# Reshaping a nanobody against a bacterial DUF1825 protein

The starting design was a 119-residue nanobody (VHH) with no reliably modelled position on its target, a bacterial DUF1825 domain-containing protein. All structures and binding effects described here were computed rather than measured.

Target sequence: MAFFESEIVQEEARSLFSDYQNLMKLGGDYGKFDREGKKMFIGKMESLMERYKVFMKRFELSEDFQAKMTVEQLKTQLGQFGMTPDQMFEQMNLTLDRMKSQLDDS

Starting nanobody: EVQLLESGGGEVQPGGSLRLSCAASGFTVNILSDSWYRQAPGKQREWVSRIFFGGFINYAESVKGRFTISRDNAKNTLYLQMSSLRAEDTAVYYCARFFFDDGSFVNVWGQGTLVTVKP

Residues are numbered sequentially along each chain, not by an antibody scheme. Each variant was made from, and compared with, the best design up to that point, called the parent sequence.

## 1. F100D+G103N+S104V

With F100D+G103N+S104V, the binder was predicted to hold the target less firmly. In CDR3, an aromatic ring became an acid, a glycine gained an amide side chain, and a serine became branched and nonpolar. Neither design docked convincingly, so contacts could not explain the loss. The start remained the parent.

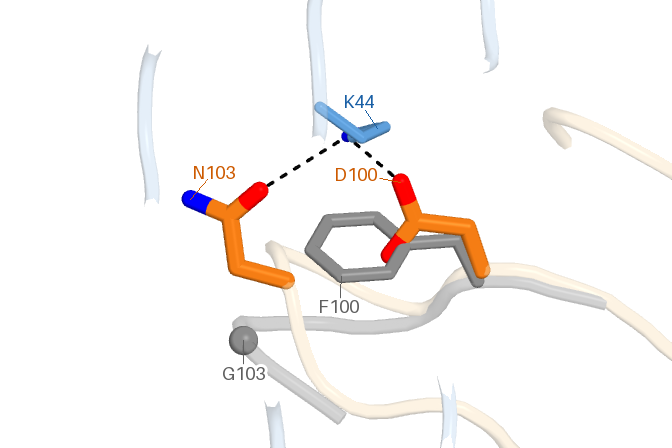
F100D and G103N near target Lys44, with the old binder laid onto the new pose, old side chains in gray, new ones in orange and the target in blue. In every panel, a dashed line is a polar contact in that particular model; the description keeps to bonds found in a majority of the models.

## 2. F100V

F100V was computed to be highly favorable for binding. The nanobody now took up a defined position, with Val100 of CDR3 against target Met99. Valine is hydrophobic but smaller than phenylalanine, which may have helped the loop settle in this sequence context. This variant became the parent.

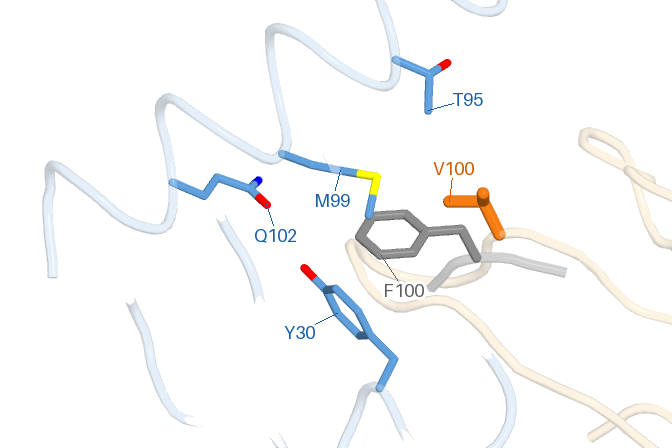
F100V beside target Tyr30, Thr95, Met99 and Gln102.

## 3. N58D+G103T

When N58D+G103T was introduced into the parent sequence, predicted binding improved. CDR2 position 58 lost a faint contact with target Phe17, while Thr103 in CDR3 grazed target Tyr30 and Met99, much as glycine had.

Elsewhere, binder Asn30 met target Met92 and the backbone of binder Phe53 hydrogen-bonded to target Tyr20, although binder Phe56 left target Leu74. The benefit may therefore have been indirect. Both mutations were carried forward.

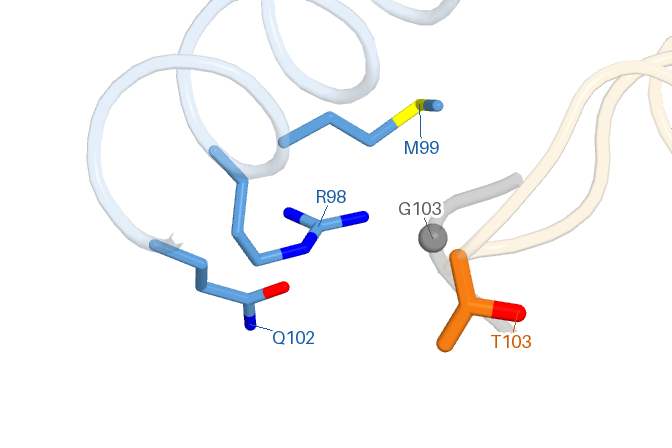
G103T near target Arg98, Met99 and Gln102.

## 4. F53L+D58N+V100L

Owing to F53L+D58N+V100L, the modelled complex strengthened. Leu53 in CDR2 kept the backbone hydrogen bonds to target Tyr20 and Tyr52. Its smaller side chain stayed against target Tyr52 and Met88 and added Tyr20, giving up Met49, Phe89 and Met92. The binder's restored Asn58 brushed target Gln21.

Where valine had reached only target Met99, binder Leu100 also reached target Met92, Thr95 and Leu96. A longer aliphatic side chain plausibly suited this largely nonpolar helix face, although no mutation was isolated. All three entered the parent sequence.

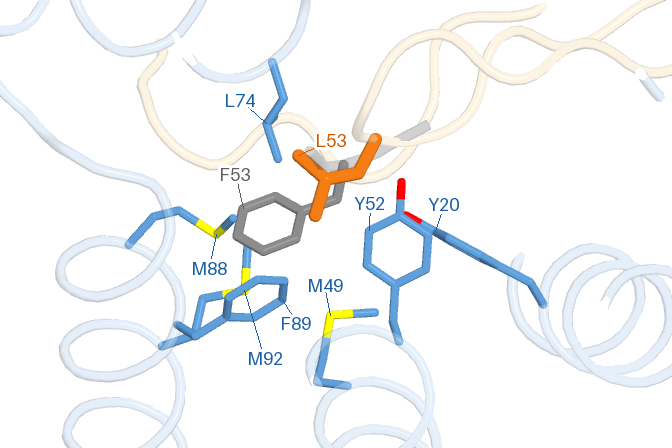
F53L among target Tyr20, Met49, Tyr52, Met88, Phe89 and Met92.

## 5. L53Q+G54L+S104F

Binding was modelled for L53Q+G54L+S104F, which hurt it severely, and no dependable docking remained. Binder Gln53 put a polar amide where leucine had lain against target Tyr20, Tyr52 and Met88. Bulk was added at binder Gly54, close to target Tyr52 and Leu74, and at binder Ser104, close to target Tyr30. Either polarity or crowding could have been responsible. The parent was kept.

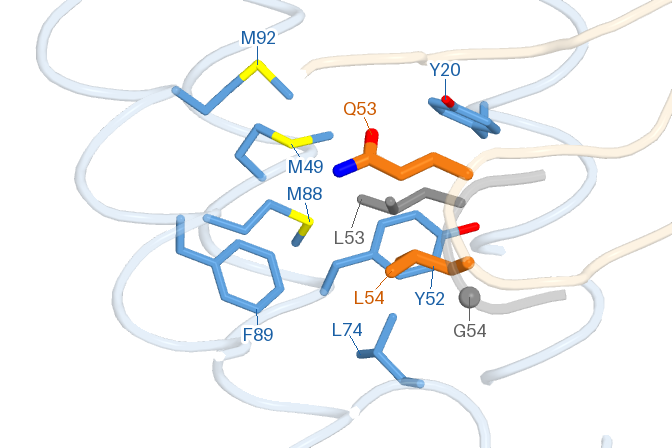
L53Q and G54L with target Tyr20, Tyr52, Leu74 and Met88.

## 6. F27Y+G54K

The F27Y+G54K mutations greatly compromised predicted affinity and were dropped. In the parent, Phe27 of CDR1 only skimmed target Phe81, while binder Gly54 lay near target Tyr52, Thr70, Gln73, Leu74 and Gln77. A long, charged lysine may not have fitted that space, but the variant's placement was too uncertain to tell.

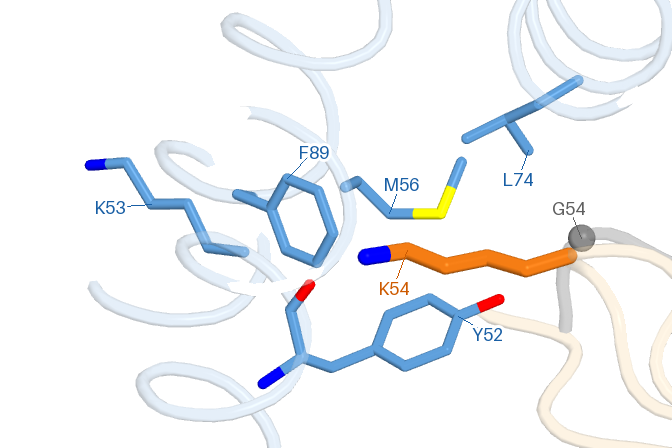
G54K laid onto the parent's pose, near target Tyr52, Lys53, Met56 and Leu74.

## 7. F27M+S104W

With F27M+S104W, the binder was expected to hold the target far less firmly. Both original residues made only light contact, binder Phe27 with target Phe81 and binder Ser104 with target Tyr30 and Met99, yet the variant had no clear binding mode. Tryptophan may have crowded the interface edge, or methionine may have supported CDR1 less well. Neither was retained.

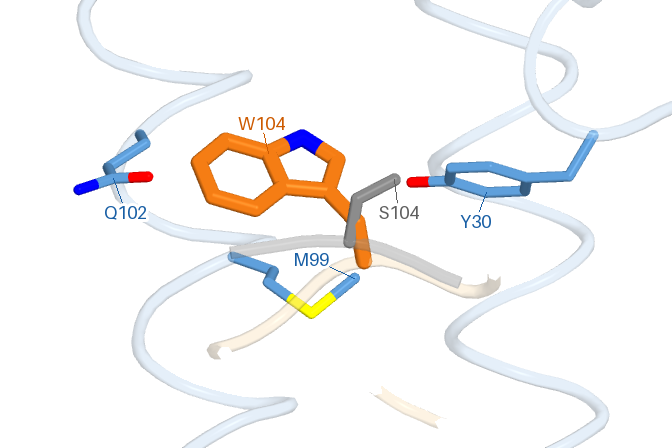
S104W laid onto the parent's pose, beside target Tyr30, Met99 and Gln102.

## 8. F98Y+D101I+F105V

F98Y+D101I+F105V was strongly unfavorable for predicted binding. In the parent's CDR3, Phe98 rested on target Met24, Gly27 and Phe41, and Phe105 on target Tyr30, Phe41, Met45, Leu96 and Met99. Binder Asp101 merely grazed target Thr95. Adding a hydroxyl to one ring and removing the other ring plausibly disrupted this hydrophobic cluster. The variant could not be placed reliably and was set aside.

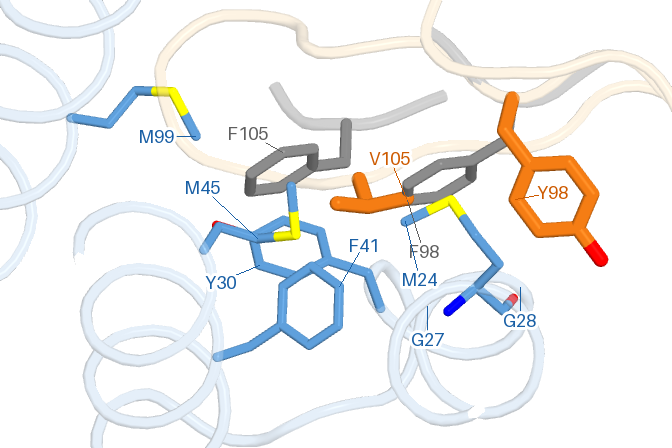
F105V and F98Y laid onto the parent's pose, with target Met24, Tyr30, Phe41, Met45 and Met99.

## 9. F27Y+R50H+S104R

When F27Y+R50H+S104R was introduced, modelled binding weakened sharply. Arg50 in CDR2 had hydrogen-bonded to target Gln21 and lain along Gln21 and Met24, whereas the shorter histidine sat against target Phe17 and Tyr20. Binder Leu32 and Ser33 both left target Met24, and a hydrogen bond to target Tyr20 passed from the Leu32 backbone to Ser33. Binder Tyr27 made no lasting contact, and binder Arg104 leaned on target Tyr30. The parent stayed unchanged.

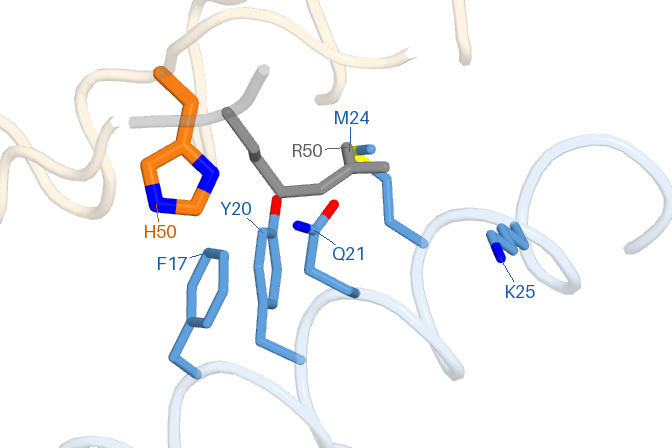
R50H with target Phe17, Tyr20, Gln21 and Met24.

## 10. F56L+T103L

Owing to F56L+T103L, the predicted complex became much weaker and lost its defined arrangement. Phe56 in CDR2 had nestled among target Phe17, Tyr52, Phe55, Met56, Phe59 and Thr70, an aromatic-rich pocket that leucine probably filled less well. Binder Thr103 had scarcely reached target Met99, but its replacement may also have contributed. The pair was discarded.

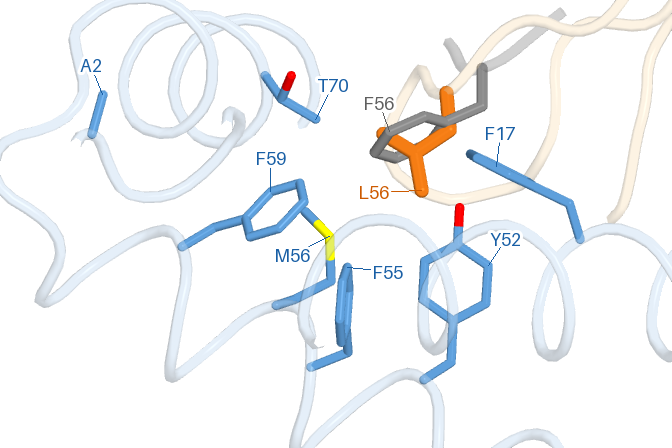
F56L among target Phe17, Tyr52, Phe55, Met56 and Phe59.

## 11. F27Y+R50H

Binding was computed for F27Y+R50H, which hurt it. Binder Tyr27 lost the light contact with target Phe81, and binder His50 again exchanged target Gln21 and Met24 for Phe17 and Tyr20. CDR1 rearranged as in variant 9, and a new hydrogen bond from binder Asn30 to target Thr95 did not make up the difference. Variant 9 fared worse and differed only by S104R, suggesting that arginine there carried its own cost. The parent was retained.

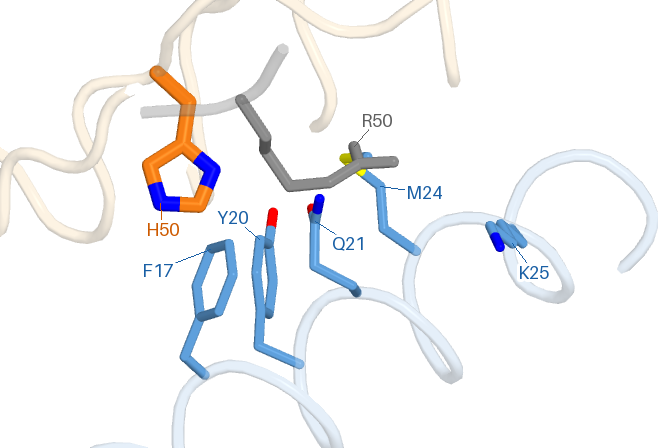
R50H beside target Phe17, Tyr20, Gln21, Met24 and Lys25.

## 12. S104P+F105M

The S104P+F105M mutations badly compromised expected affinity and were not kept. No trustworthy docking emerged. Proline may have distorted CDR3 where serine had skimmed target Tyr30 and Met99, and a flexible methionine may have been a poor substitute for the flat ring of binder Phe105 against target Tyr30 and Phe41.

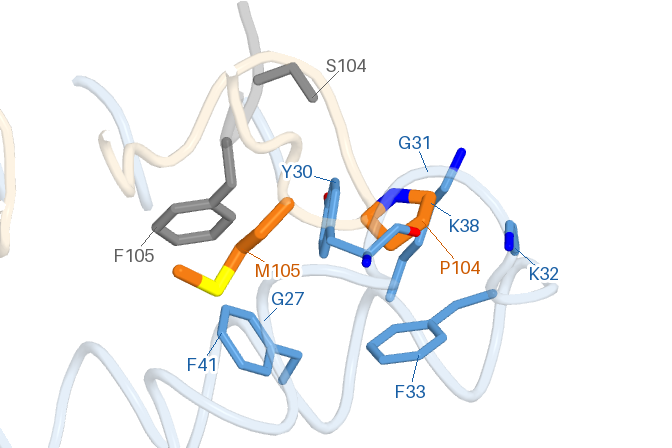
F105M and S104P laid onto the parent's pose, near target Gly27, Tyr30, Phe33 and Phe41.

## 13. V29L+R50H+L100F

With V29L+R50H+L100F, the binder was predicted to hold the target about as firmly as before. Leu29 in CDR1 lost valine's contacts with target Phe81 and Met83, and binder His50 again moved to target Phe17 and Tyr20. Binder Phe100 kept target Met92, Thr95 and Leu96 but not Met99.

CDR1 again traded contacts, gaining hydrogen bonds much as in variant 11, so the contacts did not readily explain the neutral result. Phenylalanine at binder position 100 was evidently tolerable in this context. The parent sequence stood.

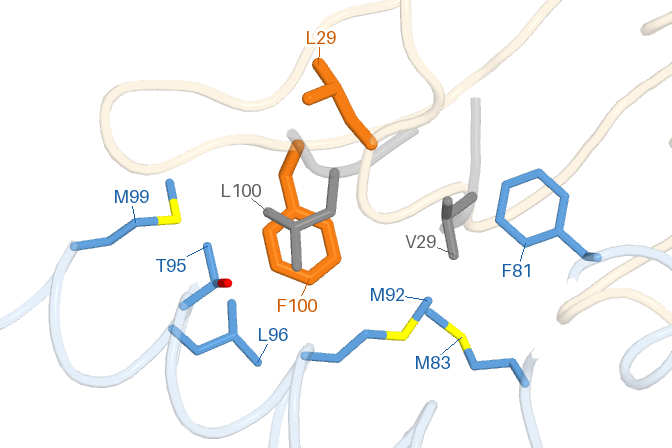
L100F and V29L with target Phe81, Met83, Met92, Thr95, Leu96 and Met99.

## 14. N58F

N58F was predicted to be very unfavorable for binding. Asn58 in CDR2 had only brushed target Gln21, whereas phenylalanine settled against target Phe17. Binder Asp102 also gained a salt bridge to target Arg98, and binder Ser104 drew closer to target Tyr30. However, binder Leu32, Trp47 and Phe98 lost their packing against target Met24, Gln21 and Phe41, respectively. The new ring seemingly shifted the nanobody away from more valuable contacts, and it was rejected.

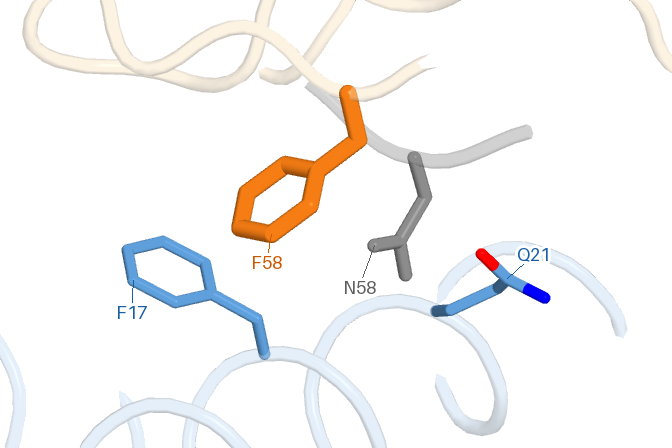
N58F next to target Phe17 and Gln21.

## 15. L32F+G54T+N107V

When L32F+G54T+N107V was introduced, computed binding fell steeply and the binder's position became uncertain. Leu32 in CDR1 had fitted among target Met24, Met45 and Met92, where a ring may have been too large. Threonine added a branch at binder position 54, near target Tyr52 and Leu74, and valine replaced the CDR3 asparagine resting on target Gly28. Any of these could have mattered, and none was kept.

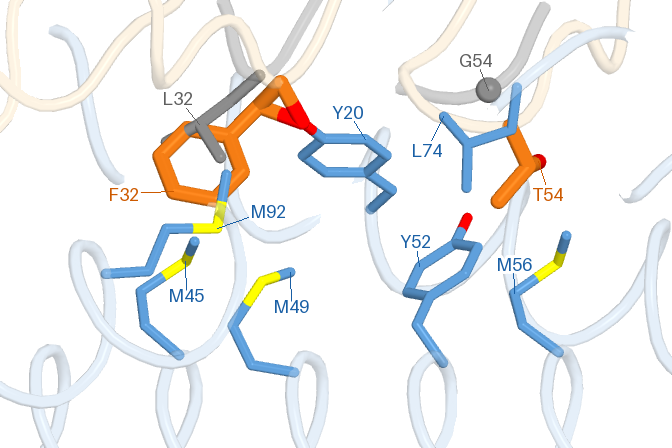
L32F and G54T with target Tyr20, Met45, Tyr52, Leu74 and Met92.

## 16. R50N

Owing to R50N, the modelled complex weakened greatly. Binder Asn50 touched target Phe17 but lost arginine's hydrogen bond to target Gln21 and its packing on Gln21 and Met24. As with histidine, CDR1 released target Met24 and its backbone bond to target Tyr20, while forming other contacts. This single mutation suggested that arginine's long stem and polar tip helped seat the binder, although variant 13 showed that its loss could be tolerated alongside other changes. Arg50 stayed in the parent.

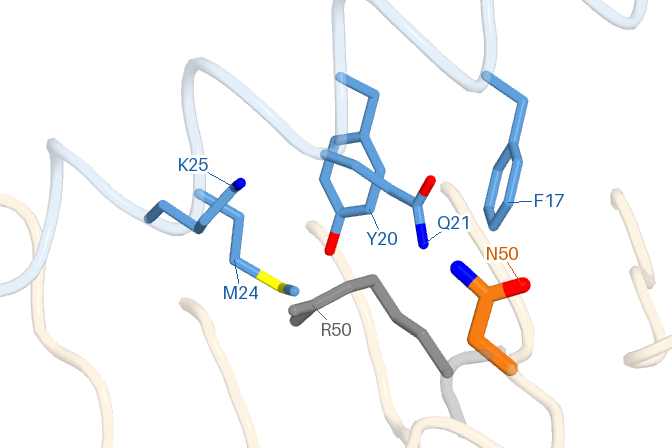
R50N with target Phe17, Tyr20, Gln21 and Met24.

## 17. L32E+F105I

Binding was modelled for L32E+F105I, which hurt it heavily and left no credible docking. Glutamate brought a charge to where binder Leu32 had lain among target Met24, Met45 and Met92. Isoleucine removed the ring of binder Phe105 from target Tyr30, Phe41 and their neighbours. Both changes seemed ill suited to these nonpolar sites, though their effects could not be separated. Neither was carried forward.

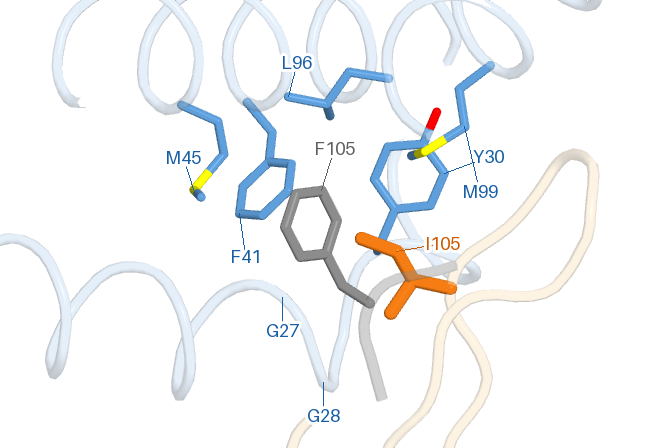
F105I among target Tyr30, Phe41, Met45, Leu96 and Met99.

## The resulting design and what the target wants

Variant 4 was the best overall, with a confidently modelled interface and far better predicted binding than the start. Its net mutations were F53L+F100L+G103T, since position 58 had returned to asparagine.

Final nanobody: EVQLLESGGGEVQPGGSLRLSCAASGFTVNILSDSWYRQAPGKQREWVSRIFLGGFINYAESVKGRFTISRDNAKNTLYLQMSSLRAEDTAVYYCARFFLDDTSFVNVWGQGTLVTVKP

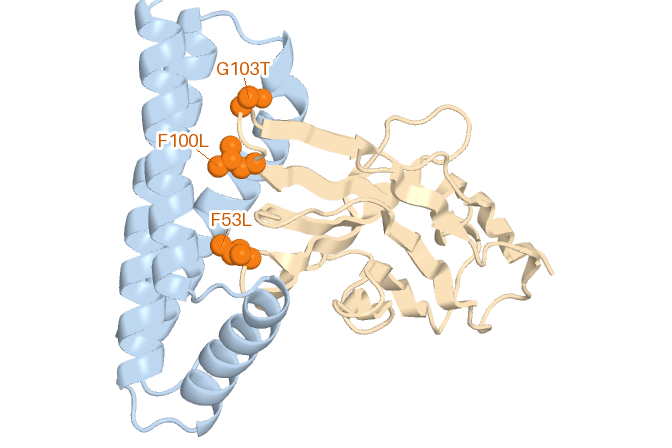
The whole final complex, with the target in pale blue, the binder in pale orange and the side chains changed by F53L+F100L+G103T as orange spheres.

The predictions favored a binder that covered the target's methionine-rich and aromatic helices with well-sized hydrophobic side chains. Phenylalanine suited binder position 56, in the pocket around target Phe17 and Phe55, and positions 98 and 105, around target Phe41. Leucine suited binder position 32 among the target's methionines, 53 beside target Tyr52, and 100 along target Met92 to Met99, although the preference at 100 appeared to depend on context. Most of these preferences were inferred from combined mutations.

Polar contacts completed the interface. Binder Arg50 bonded to target Gln21, while the binder backbone bonded to target Tyr20 from positions 32 and 53, to target Tyr52 from 53, and to target Arg98 from 102. Binder Val29, Trp47 and Phe52 added packing.

The models favored keeping Arg50 and a modest polar residue at binder position 58, rather than phenylalanine. They disfavored variants that enlarged binder Gly54 or Ser104, replaced Phe56, Phe98 or Phe105, or put polar or charged side chains at positions 32, 53 or 100.